# Two Helices on a Basic, Oily Patch: A Minibinder Against Ribosomal Protein L7Ae

## The starting interface

The target was ribosomal protein L7Ae from Bacillota, a member of a family of RNA-binding proteins.

Target sequence: MPNKKYLSMLGMARRAGKLSMGHDMALKAVMEHKTELVIFASDVSQRLVGEFDVAIEKSKHDVTVSIIPETINDIHRALGYKAGVITVDDINFSRRIKELINQEENEYGNKD

The starting binder was a minibinder of 71 residues.

Starting design: ERIYRFEAEKALSALDTLAEDEENEPDPEAMSTLLGKYDEAIESGVEELIVEVPESLLEKVGKERFKELAQ

Folding the sequences together gives this model.
Amino acid sequence: MPNKKYLSMLGMARRAGKLSMGHDMALKAVMEHKTELVIFASDVSQRLVGEFDVAIEKSKHDVTVSIIPETINDIHRALGYKAGVITVDDINFSRRIKELINQEENEYGNKD
Amino acid sequence: ERIYRFEAEKALSALDTLAEDEENEPDPEAMSTLLGKYDEAIESGVEELIVEVPESLLEKVGKERFKELAQ
Repeated sequence: MPNKKYLSMLGMARRAGKLSMGHDMALKAVMEHKTELVIFASDVSQRLVGEFDVAIEKSKHDVTVSIIPETINDIHRALGYKAGVITVDDINFSRRIKELINQEENEYGNKD
Repeated sequence: ERIYRFEAEKALSALDTLAEDEENEPDPEAMSTLLGKYDEAIESGVEELIVEVPESLLEKVGKERFKELAQ
């Protein structure tokens, strides 16, 4: 199956060194104000998501949280490494990836 | 660098497509810069871009392929 567009753009951001992957590095990126986008795999715990919600509030910066339908294994297959949480640490990649995720949700959400 | 005239949304979509091609991947800093420029132009209501495209991107991707994707 072809990857969704946001997965391809995430792959490019990873190869550019613009992702923070896994709990400790992603949390550091949030607290150091390096990112405007946190992405969770679909199979992470709600406790992990809640931890980042608190951290984002404490950082006092506007950070978007997206939970994508891909599991950790799907992310590994698409990006070449395993992570349940990823931050995008470049504003231009962040903006485009946010929009691409939104486009995928709207295509499915328009069914009535 | 060469100067090209594109529709802004088609130019942005062309960059999305280039990100899919790992073999002919453009320079990541050039990609980030162009993403920002095109996104900013769209936010400002500019329908048509006149932009310089880095020669390093054109060498990797091919001038004709980029023009086709951005049309």

Two binder helices and the loop between them met a mostly helical surface of the target. That surface mixed oily side chains (Met9, Met12, Phe93, Leu100) with positively charged ones (Arg15, Arg95, Arg96), and Asp90 and Asn92 added a polar corner. From helix 1 of the binder, Leu12 lay against the target's Arg96, Asp16 formed a salt bridge with that same arginine, and Ala19 rested on Met9 and Met12. In the loop, Glu22 and Glu25 both paired with the target's Arg15. From helix 2, Met31 and Leu35 covered Phe93, while Ser32 hydrogen-bonded to Asp90 and Asn92.

All structures here were computed, and whether a replacement improved, weakened or maintained binding was likewise judged by calculation, not by experiment. Each variant was built on the incumbent, the best design so far.

## The facing sides of helix 1 and helix 2

The first variant carried Leu15 to Glu, in the middle of helix 1. Once this replacement was made, the interaction with the target was predicted to be severely undermined, and the incumbent stayed. Leu15 had made only light contact with the target's Met9, and with Glu15 the model found no dependable placement for the binder. A charged group is poorly suited to an oily neighbor, though so slight a contact may not account for the whole loss.

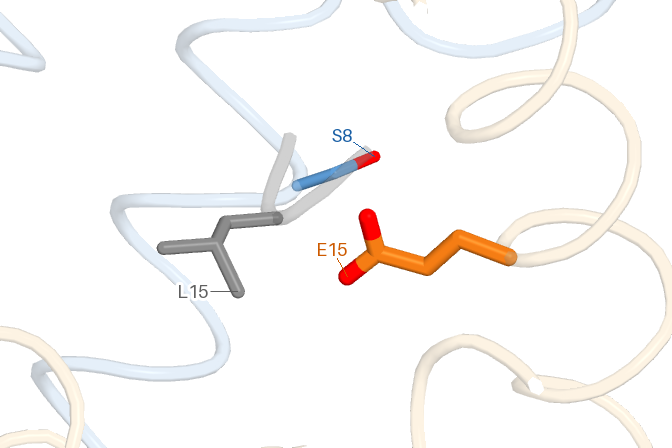
Leu15 to Glu, old side chain gray and new one orange, laid onto the earlier design's pose, with the target's Ser8 in blue. Only one of the repeated predictions is pictured each time, with dashes for its possible hydrogen bonds; the description keeps to bonds found in a majority of the models.

The next variant changed Ser32 to Glu, on helix 2. In this binder, the replacement was predicted to reduce binding greatly, so it was not kept. Ser32 had hydrogen-bonded to the target's Asp90 and Asn92, with a further hydrogen bond from its backbone to Asn92, and had touched Phe93. None of this could be placed reliably with Glu32. The likely reason is charge: an acid was set beside the target's own acid, Asp90.

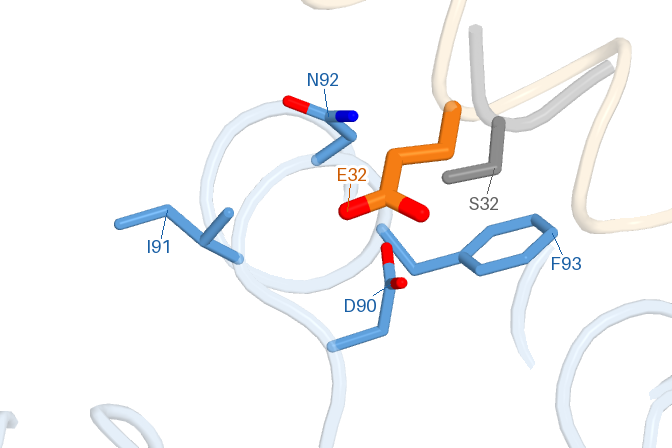
Ser32 to Glu, laid onto the earlier design's pose, with the target's Asp90, Ile91, Asn92 and Phe93.

Three replacements then came together: Leu12 to Lys and Asp16 to Trp on helix 1, and Gly36 to Ser on helix 2. This variant of the binder was predicted to lose much of its affinity, and the incumbent stood. Leu12 had covered the target's Arg96, Asp16 had bridged to Arg96 and touched Met9 and Leu100, and Gly36 had only grazed Asn92. No trustworthy pose remained. Placing a lysine near Arg96 while removing the acid that paired with it probably created repulsion, but the three effects cannot be separated.

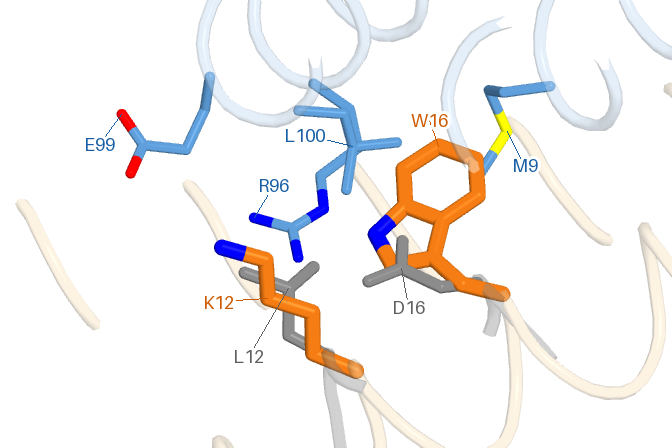
Leu12 to Lys and Asp16 to Trp, laid onto the earlier design's pose, with the target's Met9, Arg96, Glu99 and Leu100.

## The binder's loops

Val46 to Asp altered a loop beyond helix 2. By prediction, the change seemed to help a great deal, and the variant became the new incumbent. Yet neither Val46 nor Asp46 held a steady contact with the target. Elsewhere, Ala19 gained the target's Ser8, and Pro28 gained Met12 and Arg15, while Glu22 and Glu25 gave up their hold on Arg15 and Glu25 also left Met12. These shifts do not clearly explain so large a gain. An added negative charge may suit a target surface rich in arginine, but that is only an inference.

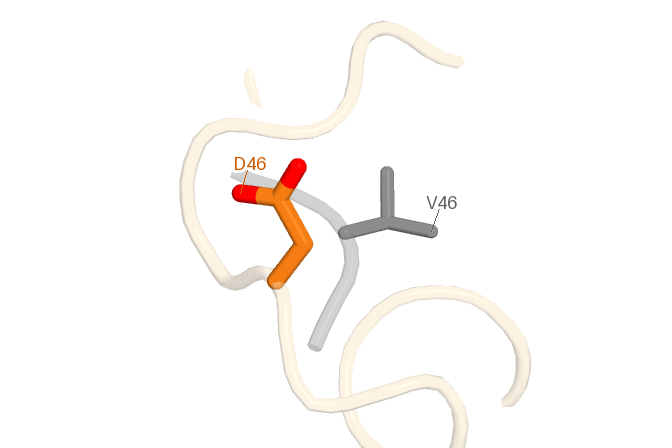
Val46 to Asp, with the old binder laid onto the new pose; no target residue lies close enough to be drawn.

Glu25 to Pro came next, in the loop joining the two helices. Once the replacement was made, the interaction with the target was predicted to be strengthened, a plain gain, and Pro25 was carried forward. Glu25 had no steady contact in the incumbent, whereas Pro25 lay against the target's Arg15, and Met31 added contact with Met9. Proline is also rigid, which may have helped to hold the loop in a suitable shape.

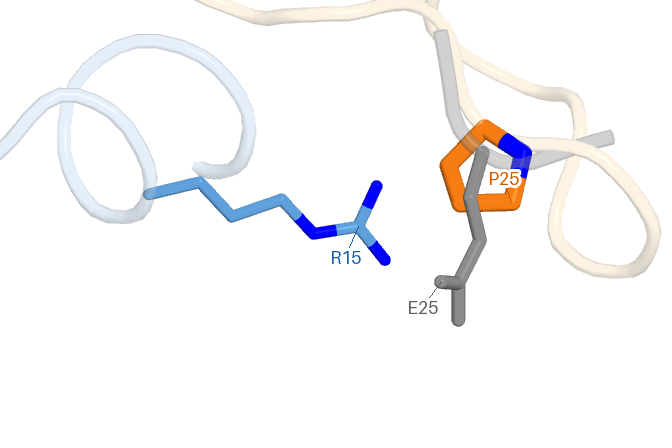
Glu25 to Pro, with the target's Arg15.

## Acid, loop and helix 2 together

Another variant combined Asp16 to Asn on helix 1 with Pro28 to Met and Ser32 to His on helix 2. In this binder, the trio was predicted to reduce binding sharply, and it was dropped. Asp16 had paired with the target's Arg96, Pro28 had touched Met12, Arg15 and Ala16, and Ser32 had held Asp90 and Asn92. The model could not settle the new side chains on the target. Asparagine lacks the charge needed for a salt bridge, which may have contributed, but no single replacement can be blamed.

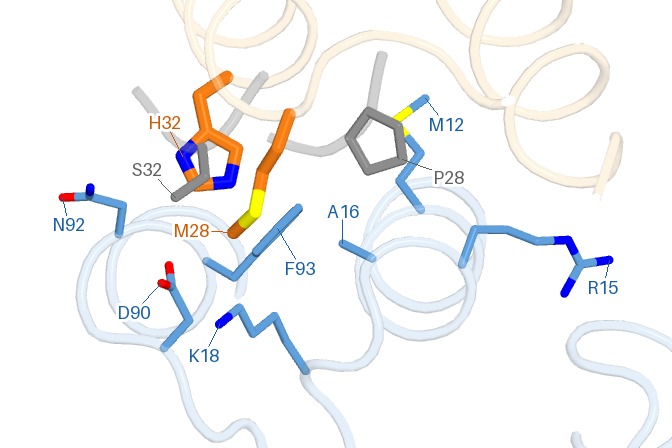
Pro28 to Met and Ser32 to His, with the target's Met12, Arg15, Ala16, Lys18, Asp90, Asn92 and Phe93.

The following variant joined Ser13 to Leu and Asp16 to Gly, both on helix 1, with Asp27 to Val in the connecting loop. It was predicted to lose a large share of its affinity, and the incumbent remained. Ser13 had brushed the target's Arg96 and Asp27 had brushed Met12, so Asp16, with its salt bridge to Arg96 and its contact with Leu100, was the most engaged of the three. Glycine offers no side chain to replace it. That loss is a plausible cause, though not an isolated one, of the failure to find a reliable pose.

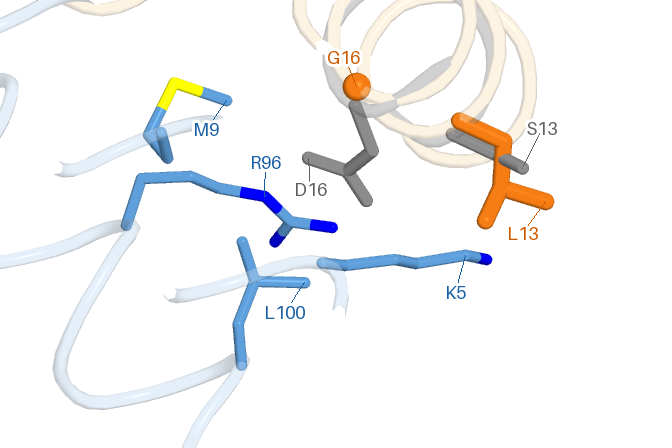
Ser13 to Leu and Asp16 to Gly, laid onto the earlier design's pose, with the target's Lys5, Met9, Arg96 and Leu100.

## The oily center and the loop beside it

Leu35 to Gly tested helix 2 alone. The change seemed, by prediction, to hurt badly, and it was not kept. Leu35 had lain across the target's Met9, Phe93 and Arg96. Glycine has nothing with which to cover them, and no convincing pose survived. The probable reason is simply the loss of oily bulk at the center of the interface.

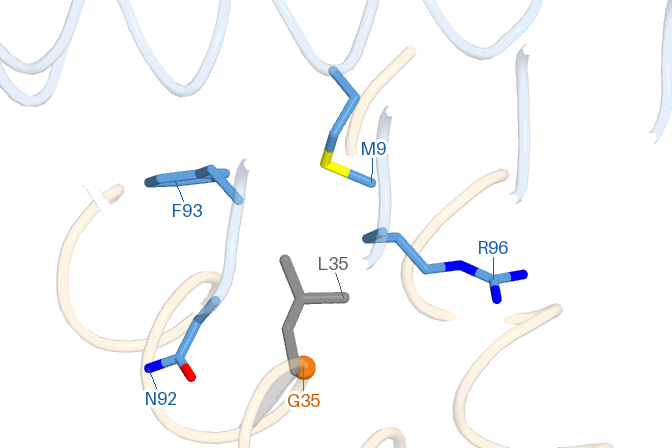
Leu35 to Gly, laid onto the earlier design's pose, with the target's Met9, Asn92, Phe93 and Arg96.

Asp27 to Phe returned to the connecting loop. Once it was made, the interaction with the target was predicted to be preserved much as in the incumbent, which therefore stayed in place. Asp27 had met the target's Met12 only lightly, and Phe27 found no steady partner. Other contacts were traded: Leu35 gained Asn92 and Asp39 gained a salt bridge with Arg95, while Asp16 lost Leu100 and Leu35 lost Met9. The position appeared too marginal for even a large ring to matter.

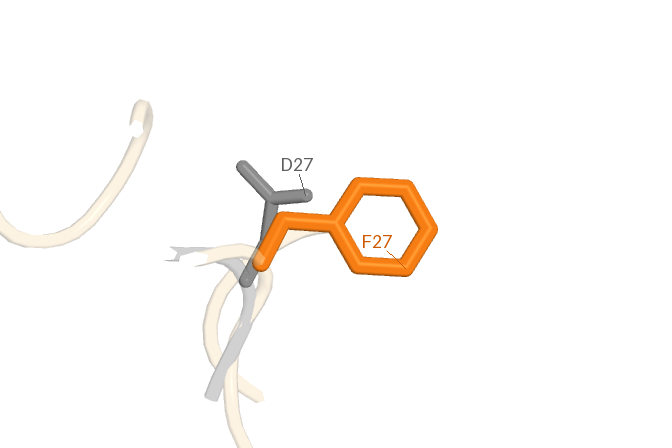
Asp27 to Phe; no target residue lies close enough to be drawn.

## The polar corner and the flank of helix 1

Ser32 to Tyr revisited the polar corner. In this binder, the replacement was predicted to reduce binding greatly, and Ser32 was retained. Tyr32 kept the backbone hydrogen bond to the target's Asn92 and its contact with Phe93, and it added Lys18, but the hydrogen bond to Asp90 was gone and Leu35 lost Met9. The ring was probably too large for a place where a small polar group had fitted.

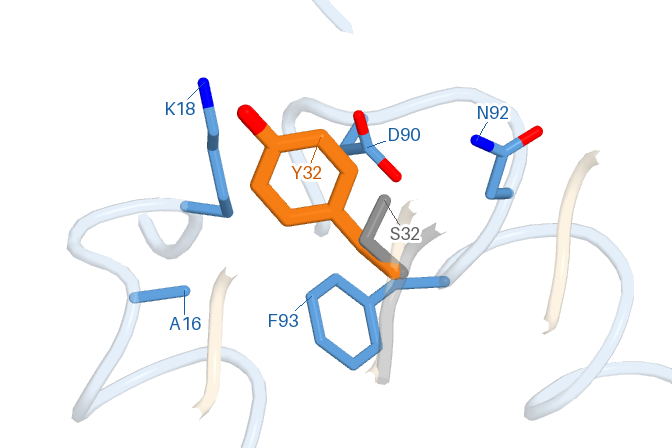
Ser32 to Tyr, with the target's Ala16, Lys18, Asp90, Asn92 and Phe93.

Glu20 to Phe changed the flank of helix 1. This variant was predicted to lose affinity, a plain rather than drastic drop, and was set aside. Glu20 had only skimmed the target's Asn3, Lys5 and Ser8, whereas Phe20 pressed against all three and Lys4 as well. Asp39 also gained a salt bridge with Arg95, but Asp16 lost Leu100 and Leu35 lost Met9. More contact was not better contact here, perhaps because an oily ring gains little among polar and charged neighbors.

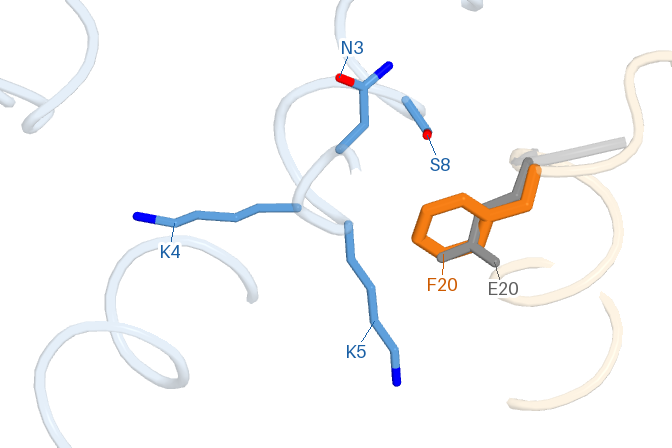
Glu20 to Phe, with the target's Asn3, Lys4, Lys5 and Ser8.

A triple variant then paired Glu20 to Ala, on helix 1, with Ser32 to Asn and Glu43 to Arg, on helix 2. Together the changes seemed, by prediction, to help, a plain gain, and all three were carried forward. Ala20 touched only the target's Ser8, and lightly. Asn32 kept the hydrogen bonds to Asp90 and Asn92 and added side-chain contact with Asn92. Arg43 exchanged a salt bridge with Arg95 for a like charge beside it, while Asp39 took up a salt bridge with Arg95 and the backbone of Pro26 hydrogen-bonded to Arg15. Asparagine, small and polar, plausibly suited its corner, but the gain belongs to the set.

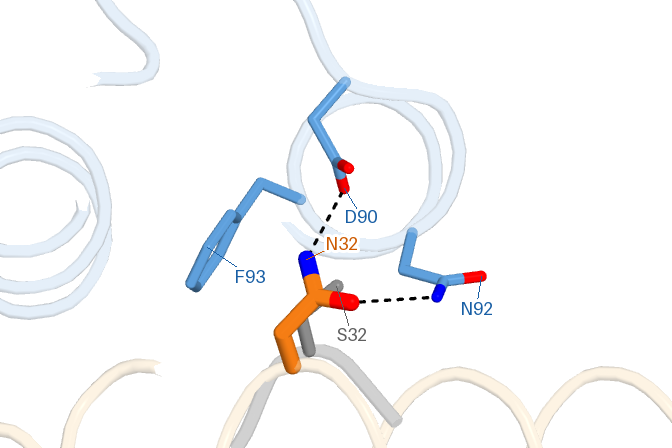
Ser32 to Asn, with the target's Asp90, Asn92 and Phe93.

Asn32 to His tested that corner by itself. Once the replacement was made, the interaction with the target was predicted to be gravely undermined, and Asn32 stayed. The hydrogen bonds to the target's Asp90 and Asn92 and the contact with Phe93 were no longer reliably modelled. Histidine can be polar too, so its bulkier ring is the likelier obstacle, as it seemed to be with tyrosine.

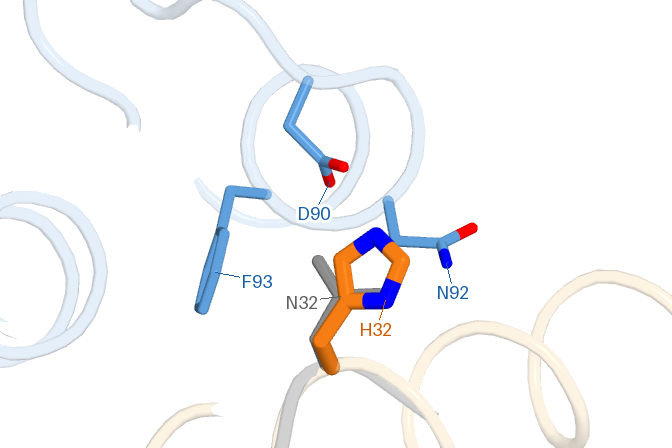
Asn32 to His, laid onto the earlier design's pose, with the target's Asp90, Asn92 and Phe93.

## The small residue of helix 1 and its surroundings

Ala19 to Val made a small residue on helix 1 slightly larger. In this binder, the replacement was not predicted to alter binding appreciably, so the incumbent kept Ala19. Val19 held the target's Ser8 and Met9 and reached Met12, while Met31 lost Phe93. One oily gain and one oily loss may have roughly cancelled.

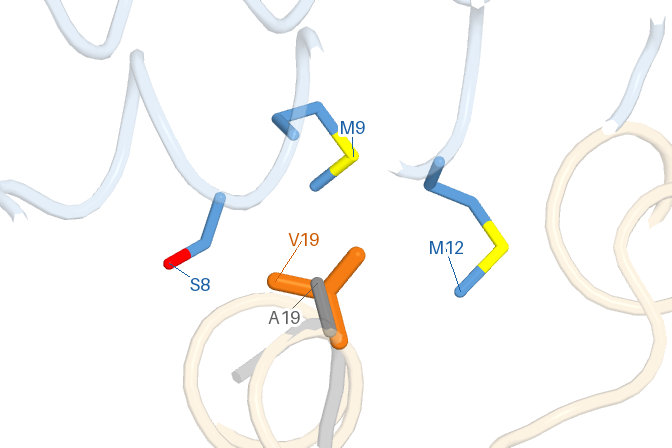
Ala19 to Val, with the target's Ser8, Met9 and Met12.

Met31 to Gln, Asp39 to Glu and Arg43 to Gln followed as a set on helix 2. This variant was predicted to lose a great deal of affinity, and it was rejected. Met31 had covered the target's Met9, Met12 and Phe93, Asp39 had bridged to Arg95, and Arg43 had lain along Arg95. With the set in place, no pose could be trusted. Polar glutamine is a poor match for Met31's oily partners, a reasonable suspicion that the combination leaves unproven.

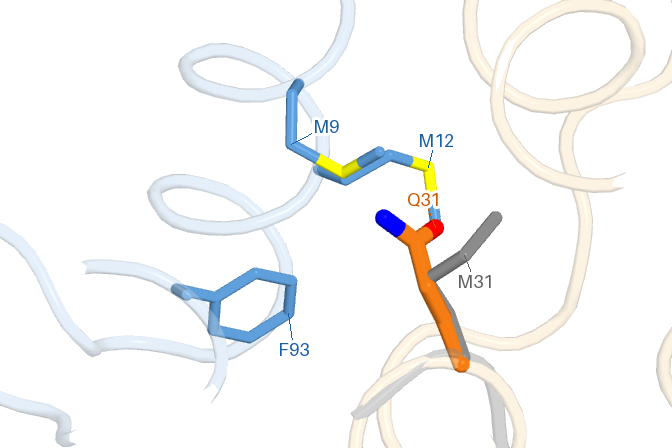
Met31 to Gln, laid onto the earlier design's pose, with the target's Met9, Met12 and Phe93.

Another set placed Ala19 to Leu on helix 1, Asp27 to Trp in the connecting loop and Gly36 to Ala on helix 2. The combined change seemed, by prediction, to hurt severely, and the incumbent stood. Ala19 had rested on the target's Ser8 and Met9, while Asp27 and Gly36 had only light contacts, with Met12 and Asn92. All three side chains grew, so crowding is a fair guess at why no sound pose emerged, but the source was not isolated.

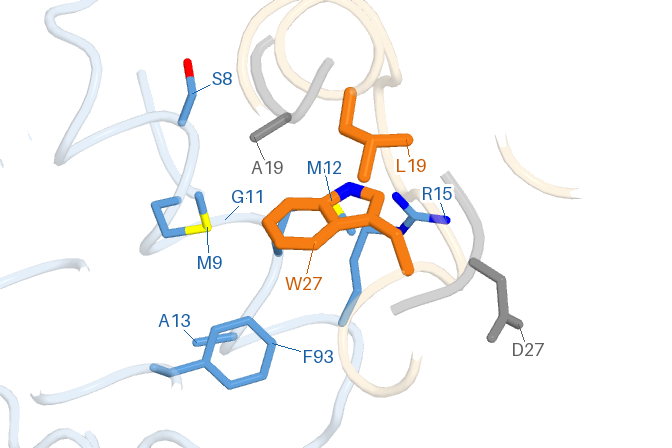
Ala19 to Leu and Asp27 to Trp, laid onto the earlier design's pose, with the target's Ser8, Met9, Gly11, Met12, Ala13, Arg15 and Phe93.

Ala19 to Thr was made alone. Once it was in place, the interaction with the target was predicted to be profoundly undermined, and Ala19 was retained. Its contacts with the target's Ser8 and Met9 were not recovered in any dependable pose. Threonine is close to valine in size but carries a polar hydroxyl, so polarity, rather than bulk, is the likelier objection.

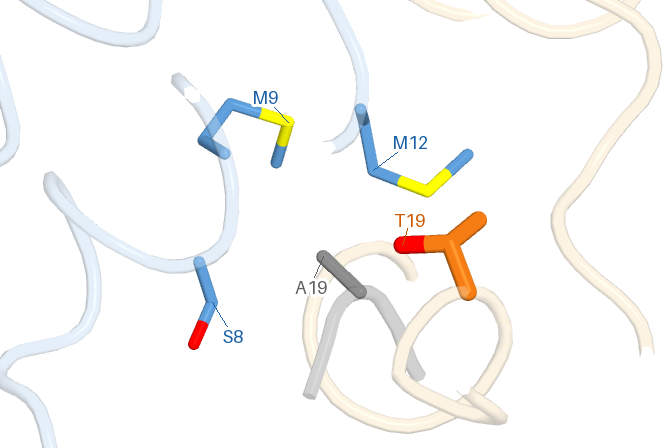
Ala19 to Thr, laid onto the earlier design's pose, with the target's Ser8, Met9 and Met12.

## The final interface

The best design overall was the incumbent that carried Glu20 to Ala, Glu25 to Pro, Ser32 to Asn, Glu43 to Arg and Val46 to Asp. It was predicted to bind far better than the starting design, and its modelled interface was a confident one.

Final design: ERIYRFEAEKALSALDTLAADEENPPDPEAMNTLLGKYDEAIRSGDEELIVEVPESLLEKVGKERFKELAQ

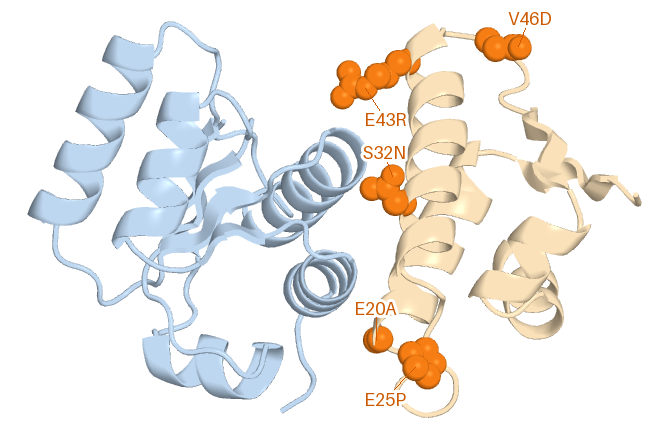
The whole final complex, target pale blue and binder pale orange, with the side chains that differ from the start as orange spheres.

## What this target wants from a binder

The predictions favor an oily center on helix 2. Leu35 should stay large and greasy over the target's Met9, Phe93 and Arg96, since glycine alone was predicted to be ruinous there. Met31 appears to serve the same patch, though its glutamine replacement was tried only in company.

Position 32 calls for a small polar side chain that can hydrogen-bond to the target's Asp90 and Asn92. Serine and asparagine were both compatible with strong predicted designs, whereas glutamate, tyrosine and histidine each failed when tried alone. An acid, or a ring, is best avoided there.

Position 19 on helix 1 favors a small oily residue. Alanine and valine were predicted to be about equal, and threonine was strongly disfavored. Leucine failed only within a set, so its own effect is open.

The target's arginines favor acidic partners. Asp16 faces Arg96, and every variant that removed this acid was predicted to fare far worse, though always alongside other changes. Asp39 can pair with Arg95. Arg43 sits beside Arg95 with a like charge, and whether it helps is unresolved.

At the edges, the predictions support proline at position 25, against the target's Arg15, and aspartate at position 46, for reasons the contacts do not reveal. They advise against phenylalanine at position 20, where extra contact brought no predicted benefit. Alanine there was accepted as part of a successful set. Position 27 tolerated phenylalanine and seems to offer little to gain.